Mutations in a minibinder against a DUF536 protein

The target is a DUF536 domain-containing protein from Anaerotignum lactatifermentans, or possibly one domain of it: MDKTIKELAEQYGMTKQAISYHIKKLPKEYKNFDTKNGVKILMVSPKGQAILEEMLSNKVEKEVSNFGSKELIEVKHQLELAELEIKHLQEQIKDKSEQINSLHQRLEESHKLLDQQQQLCAVSQKKIEELEDKQKEPVEPQQKKSWWKFWI

The starting design is a minibinder of 89 residues: MLRLIARLARNASPEERAILAIFRISRRAARRQKNPKARMAIVQLGIFRLRRLMREAGGNASRRTRFYYRVVNRALRRLWRRIRRAARR

Predicted structure:
Amino acid sequence: MDKTIKELAEQYGMTKQAISYHIKKLPKEYKNFDTKNGVKILMVSPKGQAILEEMLSNKVEKEVSNFGSKELIEVKHQLELAELEIKHLQEQIKDKSEQINSLHQRLEESHKLLDQQQQLCAVSQKKIEELEDKQKEPVEPQQKKSWWKFWI
Amino acid sequence: MLRLIARLARNASPEERAILAIFRISRRAARRQKNPKARMAIVQLGIFRLRRLMREAGGNASRRTRFYYRVVNRALRRLWRRIRRAARR
């Protein structure tokens, strides 16, 4: 969404004059004009805002460093450590999510194989029932003479 | 602010922990500086670090995380204005 110089100054904690200096450096394609109460108001596109934010962030980083105070350098270091901790945790979350997705895929494949086996078992059970119905026909009895009877 | 921080501390997400850390570090450091320009620069740094954090979180940030960002960002912008106003005197 396009934003005015006033909105950007408030957003970044800067004066309108400081913001205007940097907006002046942006390519024309990132700037639009809107008319309000007969006055043209400069607006900055979202792409322009991204470029501006990076530029301003780098400037503030240098300003803090240029004060040369050991305390300010320590503050900057502490902020960097907090951000590195977040990136580490985000990487851990990403890794765990990929592991969960892999396990879900393997579980889905296992369910598919189980379903296939259940279908095969149903077909096999039907064949067994058919064969058992056919086996209800009489079976010829088998009788065997014992060889010990030859002695007698 | 403090009540909000206390309420969220037990179950804070990584993003919410970072939002709290950036606020605490920026506020403490600004309080210790005597030079108004240094104080404003520190708070500005905090504001830009918060914005970078939320930009990198993108659409994955929860509603609670975004609410917490808005509260902390508002507090830092208010602190910046207070420092600037005091410096004009």
């Amino acid at each position: 969404m396009d934003k005015t110089i006033k909105e950007l100054a408030e957003q970044y904690g800067m004066t309108k004059q400081a913001i205007s200096y940097h907006i002046k450096k942006l390519p024309k394609e990132y700037k639009n004009f809107d008319t309000k109460n007969g006055v043209k108001i400069l607006m900055v596109s979202p792409k322009g805002q991204a470029i501006l934010e990076e530029m301003l962030s780098n400037k503030v980083e240098k300003e803090v460093s240029n004060f040369g105070s050991k305390e300010l350098i320590e503050v900057k270091h502490q902020l960097e450590l907090a951000e590195l901790e977040i990136k580490h945790l985000q990487e851990q979350i990403k890794d765990k999510s990929e592991q969960i997705n892999s396990l879900h895929q393997r579980l889905e494949e296992s369910h598919k194989l189980l379903d296939q086996q259940q279908q095969l078992c149903a077909v096999s059970q039907k064949k067994i029932e058919e064969l058992e119905d056919k086996q209800k026909e009489p079976v010829e009895p088998q009788q065997k003479k014992s060889w010990w009877k030859f002695w007698i | 602010m403090l009540r909000l921080i206390a309420r969220l501390a037990r179950n804070a997400s990584p993003e919410e922990r970072a939002i709290l850390a950036i606020f605490r570090i920026s506020r403490r450091a600004a309080r210790r500086q005597k030079n108004p320009k240094a104080r404003m620069a520190i708070v500005q740094l905090g504001i830009f670090r918060l914005r970078r954090l939320m930009r990198e979180a993108g659409g994955n940030a929860s509603r609670r995380t975004r609410f917490y960002y808005r509260v902390v960002n508002r507090a830092l912008r208010r602190l910046w204005r207070r420092i600037r106003r005091a410096a004009r005197r």

The site is long, mostly helical and rich in glutamate. Helix 2 of the binder lies along target Val75, Leu79, Ile86, Leu89 and Ile93. Helix 3 sets Leu45 and Phe48 around target Val60, with Phe48 also reaching target Tyr12 and Leu56, while its arginines pair with target Glu53, Glu61, Glu80 and Glu83. From helix 4, Trp80 meets the target loop at Gly13 and Met14.

Nothing here is measured in a lab: structures and outcomes both come from computational prediction. All mutations are in the binder, and each mutant is built on and compared with the best design so far, called the reference.

The first mutant combines R32Q and Q33M, and the modelled interface deteriorates sharply. Arg32, at the end of helix 2, rests against target Glu71, and Gln33 in the following loop hydrogen-bonds to the same glutamate. Gln32 makes no lasting contact, and Met33 touches target Glu71 and Leu72 without the hydrogen bond. Depriving that carboxylate of both polar partners is the likely cost, though the two mutations cannot be judged separately.

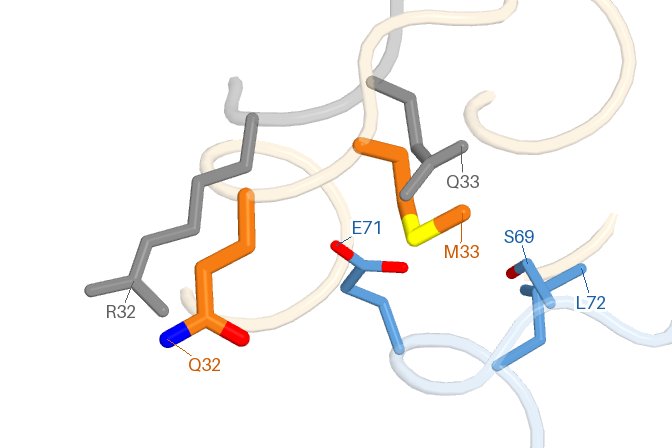
R32Q and Q33M beside target Ser69, Glu71 and Leu72, with old side chains gray, new ones orange and target residues blue. Each close-up shows one of several predicted models, with close polar atoms joined by dashes; some don't hold up in repeat predictions, and the text doesn't count them.

R49K with N60A comes out ahead in the prediction. On helix 3, Arg49 forms salt bridges with target Glu61, Glu80 and Glu83. Lysine gives up Glu80 but keeps the other two and still leans on target Leu79. Loop position 60 has no steady contact either way. Helix 2 meanwhile gains packing against target Glu85, Leu89 and Ile93, so the binder may sit better overall, though neither mutation can be credited alone. Both carry forward in the new reference.

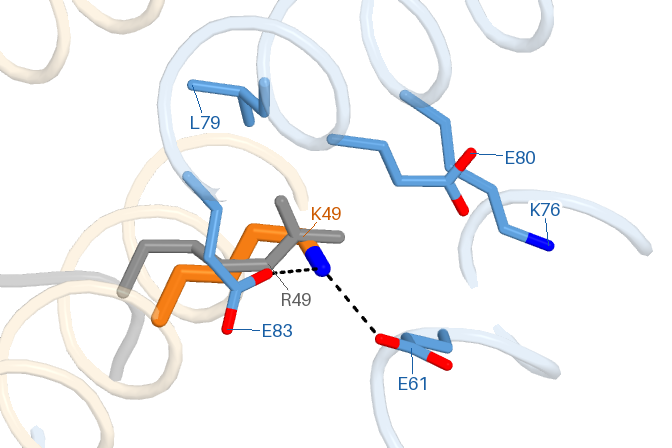
R49K among target Glu61, Lys76, Leu79, Glu80 and Glu83.

Pairing I19D with Q44Y is expected to reduce affinity greatly. Ile19 on helix 2 packs against target Ile86, which aspartate hardly reaches, and a charge is a poor match for that hydrophobic surface. On helix 3, Tyr44 keeps the glutamine's hydrogen bond to the backbone of target Gly13 and its contact with target Val60. The ring may disturb its neighbours, however, since binder Ile47 leaves target Tyr12 and binder Trp80 loses its own bond to Gly13.

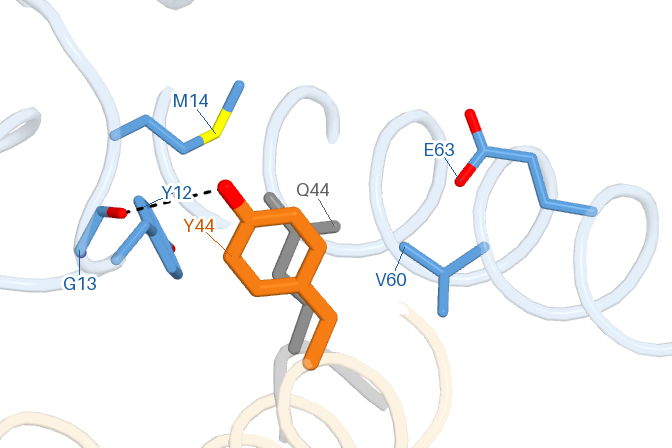
Q44Y with target Tyr12, Gly13, Met14, Val60 and Glu63.

Q44R alone comes out behind in the prediction. Arginine stays against target Val60 but trades the Gly13 backbone hydrogen bond for a salt bridge with target Glu63. Farther away, binder Ala18 slips off target Glu85. The new charge pair apparently does not make up for what glutamine provides at the target loop.

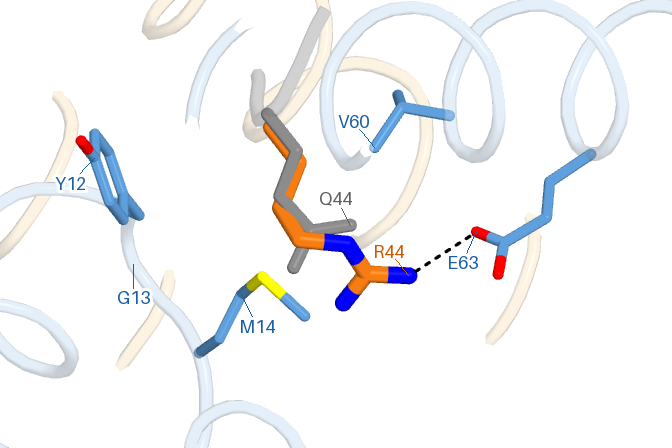
Q44R with target Tyr12, Gly13, Met14, Val60 and Glu63.

With I19Y and R52N, the modelled interface deteriorates. Tyr19 still rests on target Ile86, so the clearer change is on helix 3. In the reference, Arg52 bridges target Glu54 and Glu83 and hydrogen-bonds to Ser57, whereas the short, neutral asparagine manages only a hydrogen bond to Glu83. Losing that reach and charge is a plausible cause, although the tyrosine may contribute.

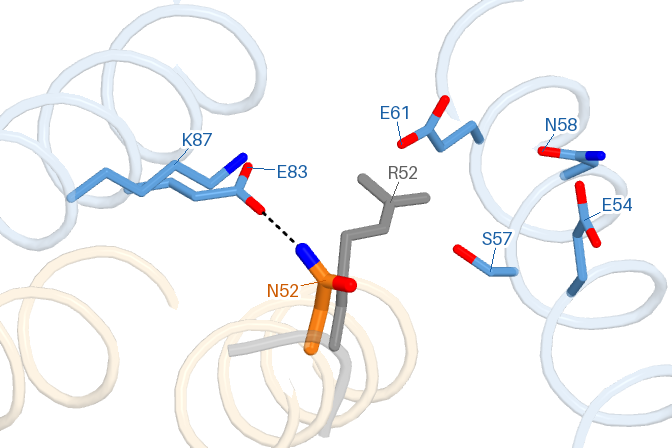
R52N near target Glu54, Ser57, Glu61 and Glu83.

The mutant carrying E15L and K37D falls behind the reference in the prediction. Glu15, early in helix 2, lies against target Leu89 and Ile93. Leucine shifts to target Ile86, and binder Ile19 and Ile22 lose their hold on that residue, which suggests a less well seated helix. Asp37 on helix 3 touches target Phe67 as the lysine does, but reversing the charge beside an acidic target could also hurt.

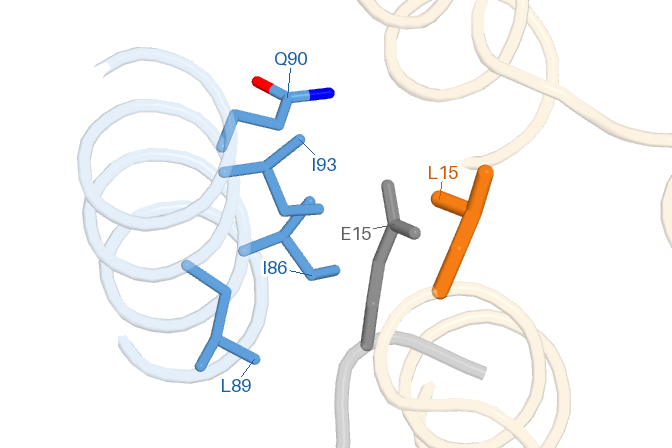
E15L beside target Ile86, Leu89, Gln90 and Ile93.

When E15L is combined with L53R, the modelled interface deteriorates severely. This time Leu15 finds no stable partner, and binder Ile19 and Ile22 again come off target Ile86. Leu53 on helix 3 touches target Glu83, Ile86 and Lys87, while arginine engages only Glu83, adding a salt bridge. The target's Ile86 is thus stripped of several partners, which probably outweighs the added charge pair.

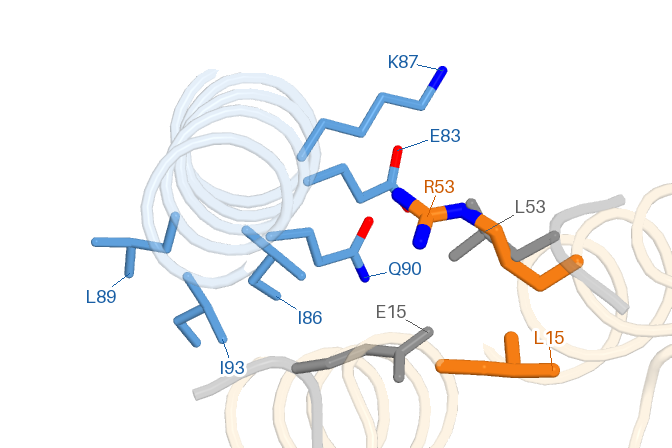
L53R and E15L along target Glu83, Ile86, Lys87, Leu89, Gln90 and Ile93.

N35D together with A41D comes out far behind in the prediction. Ala41 on helix 3 only grazes target Val60, Val64 and Phe67. Aspartate there meets Phe67 but also brings its negative charge close to target Glu63, and binder Leu45 parts from Val60. In the loop, Asp35 loses the asparagine's faint contact with Phe67. Repulsion is a reasonable explanation, even though binder Lys37 now pairs with Glu63.

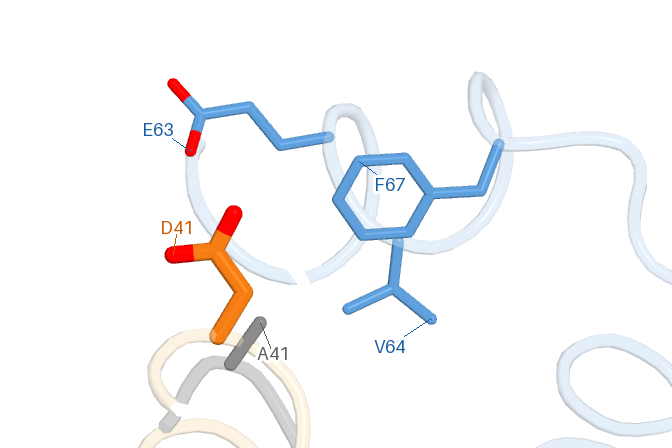
A41D next to target Glu63, Val64 and Phe67.

L53S by itself is expected to enhance affinity. Where leucine presses on target Glu83, Ile86 and Lys87, serine just brushes the first two. Binder Glu15 gains packing with target Gln90, while binder Lys49 leaves target Leu79 and binder Glu56 loses its salt bridge to Lys87. These contacts do not readily explain the gain, though a small residue may let the helices settle more comfortably than leucine or arginine does. L53S joins R49K and N60A in the reference.

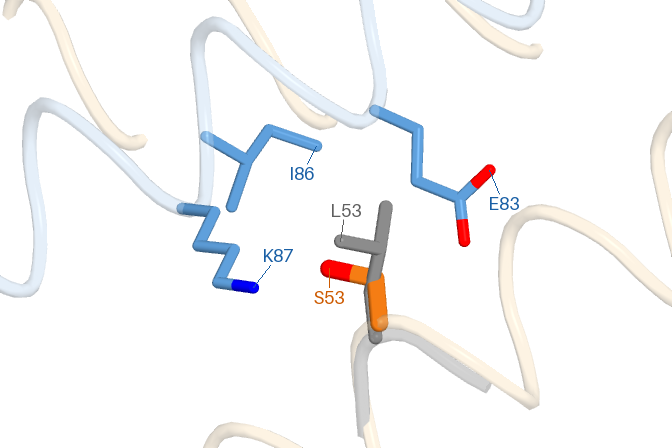
L53S facing target Glu83, Ile86 and Lys87.

Introducing A18W and R28M makes the modelled interface deteriorate markedly. Both lie on helix 2, but position 28 stays clear of the target before and after. Ala18 fits against target Glu85 and Ile86, and tryptophan extends this to target Ala82 and Leu89. Added contact does not account for so poor a result. The ring may be too bulky where the helices approach closely, or the lost positive charge may matter at a distance.

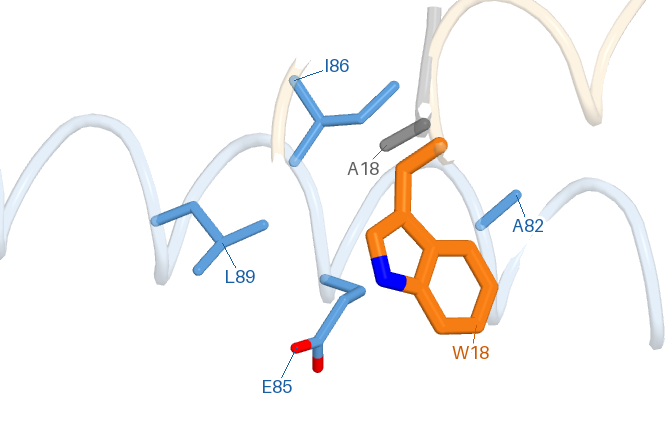
A18W with target Ala82, Glu85, Ile86 and Leu89.

A41L with R82E comes out level in the prediction, so the reference stands. Leucine turns the alanine's glancing contacts into packing against target Glu63, and binder position 82, on helix 4, remains off the interface. Nearby, binder Ala38 gains target Leu72 while binder Leu45 loses target Glu61, so gains and losses may cancel.

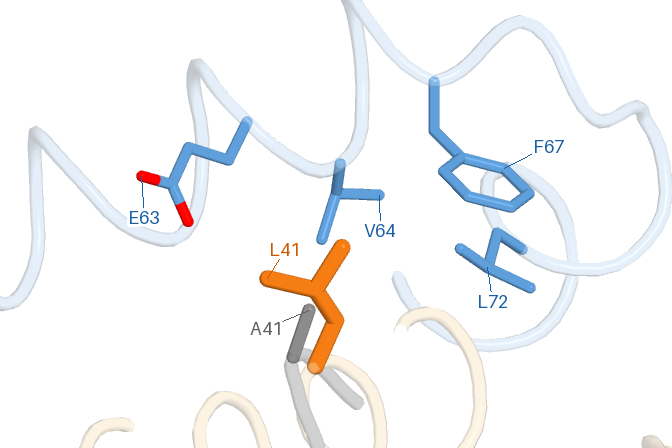
A41L near target Glu63, Val64, Phe67 and Leu72.

Combining A41L with I83A leaves the modelled interface about as good as before. Leu41 again rests on target Glu63, and neither isoleucine nor alanine at binder position 83, on helix 4, holds a target contact. Target Phe67 and Leu72 exchange some binder partners, with no evident net benefit.

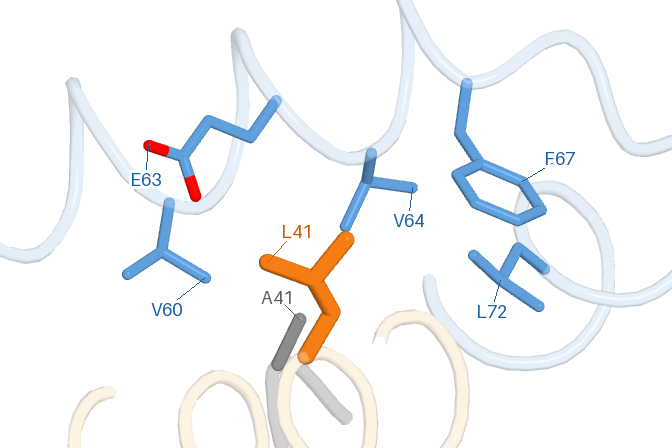
A41L among target Val60, Glu63, Val64, Phe67 and Leu72.

A41L plus Y69F is expected to leave affinity essentially unchanged. Here Leu41 reaches target Leu72 as well as Glu63. On helix 4, removing the hydroxyl of Tyr69 removes its hydrogen bond to target Gln90, and the remaining ring only skims target Ile86. That bond seems to be dispensable in this setting.

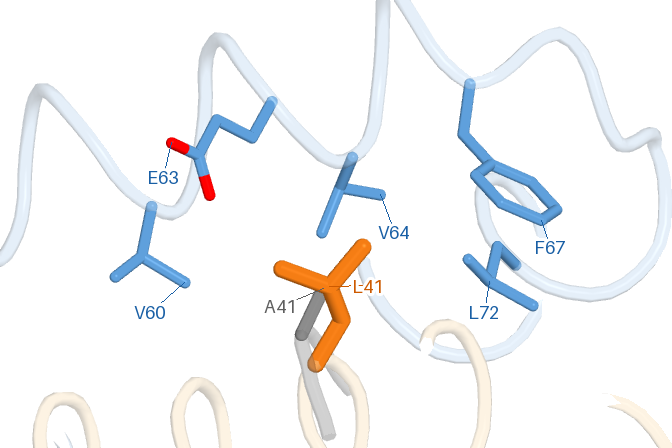
A41L with target Val60, Glu63, Val64, Phe67 and Leu72.

A41L on its own also ties with the reference in the prediction. The leucine lies against target Glu63 as before, and its neutral effect suggests it is not masking a gain or loss from R82E, I83A or Y69F. The position evidently has room for more than alanine, which points to charge over size if Asp41 is behind the earlier loss. The reference keeps alanine.

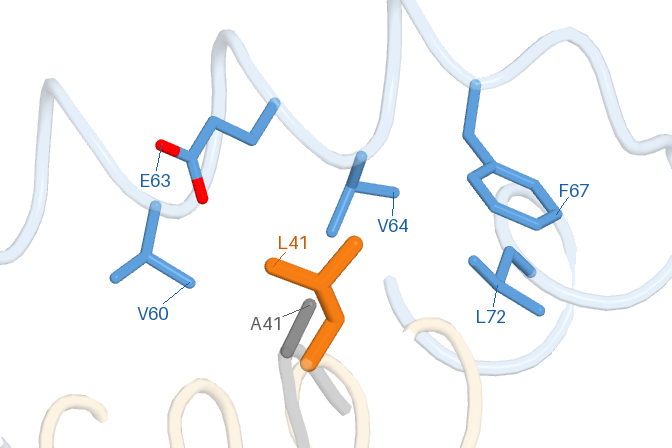
A41L beside target Val60, Glu63, Val64, Phe67 and Leu72.

With A21K, the modelled interface neither improves nor deteriorates appreciably. Ala21 on helix 2 has no regular partner, whereas lysine reaches target Glu85 and forms a salt bridge. Binder Glu15 meanwhile loses contact with target Leu89. A salt bridge often gains little over leaving both charges in water, which may be the case here.

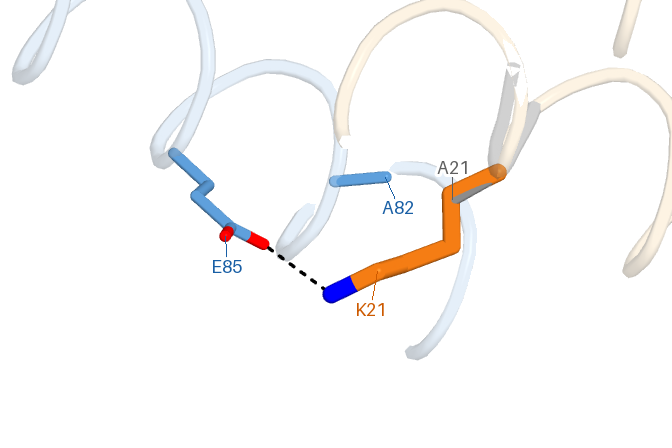
A21K opposite target Ala82 and Glu85.

Y69L comes out even with the reference in the prediction. Leucine gives up the tyrosine's hydrogen bond to target Gln90 and makes no consistent contact, while binder Arg77 picks up a bond to the backbone of target Glu10. Taken with Y69F, this suggests that neither the hydroxyl nor the ring is essential.

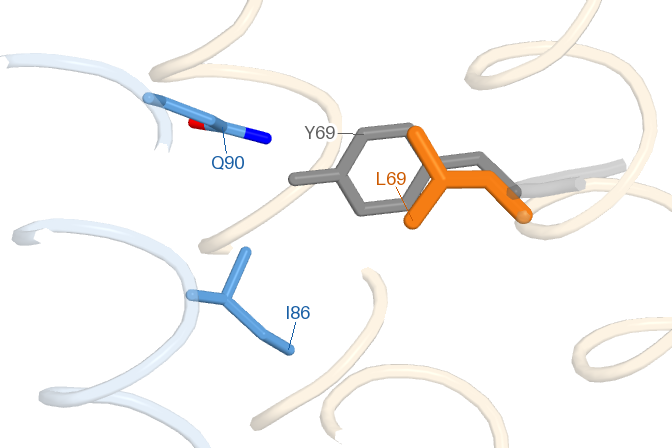
Y69L near target Ile86 and Gln90.

For W80Y, the expected affinity is much the same. Tryptophan on helix 4 hydrogen-bonds to the backbone of target Gly13 and covers both Gly13 and Met14. Tyrosine keeps the bond and the glycine contact but lets go of the methionine. An aromatic side chain that can donate a hydrogen bond appears to be enough.

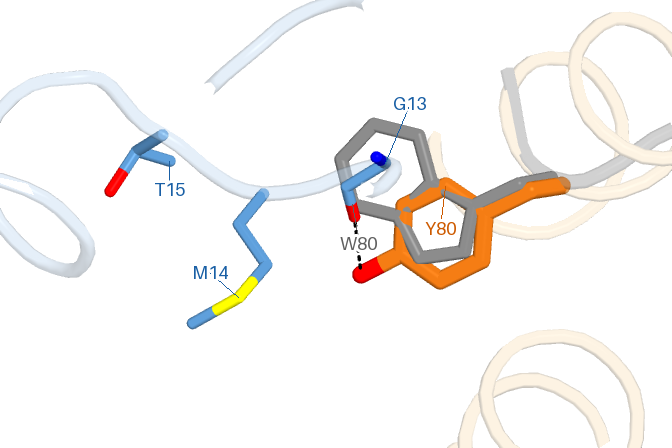
W80Y at target Gly13, Met14 and Thr15.

S26A makes no real difference in the prediction. At this helix 2 position, serine and alanine are both only just within reach of target Leu79, and the hydroxyl has no bond to the target to lose. Binder Glu15 again drifts off target Leu89 without apparent cost.

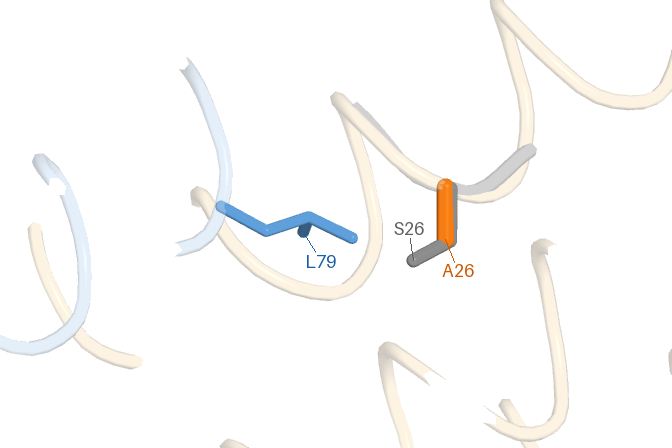
S26A beside target Leu79.

The best design overall carries R49K, L53S and N60A. It comes out far ahead of the start in the prediction, and its interface is modelled with confidence. Its sequence is: MLRLIARLARNASPEERAILAIFRISRRAARRQKNPKARMAIVQLGIFKLRRSMREAGGAASRRTRFYYRVVNRALRRLWRRIRRAARR

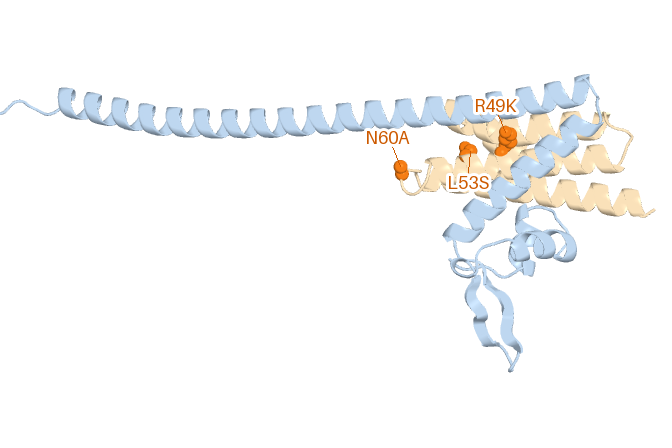
The whole final complex, with the target pale blue, the binder pale orange and the side chains that differ from the start as orange spheres.

Against this target, the predictions favor a binder that combines hydrophobic packing with well placed positive charge. On helix 2, that means a small Ala18 and hydrophobic Ile19 and Ile22 around target Ile86, with Glu15 lying along target Leu89, Gln90 and Ile93. At the far end, binder Arg32 and Gln33 meet target Glu71 and Leu72. On helix 3, Leu45, Ile47 and Phe48 cover the patch around target Tyr12 and Val60, although no mutant tests them directly. Long basic side chains at binder positions 49 and 52, alongside the untested Arg51 and Arg55, pair with target Glu53, Glu54, Glu61 and Glu83.

The predictions also favor a small residue, serine, at binder position 53, and hydrogen bond donors for the backbone of target Gly13: glutamine at binder position 44 and tryptophan or tyrosine at 80. Binder positions 21, 26 and 69 tolerate the substitutions tried, and 41 accepts alanine or leucine. Judging mostly from paired mutations, the things to avoid are acidic side chains facing target Glu63 or Ile86, bulk at binder positions 18 and 53, leucine at 15, and the loss of polar partners for target Glu71 and Glu54. An extra salt bridge is not by itself enough to improve the modelled interface.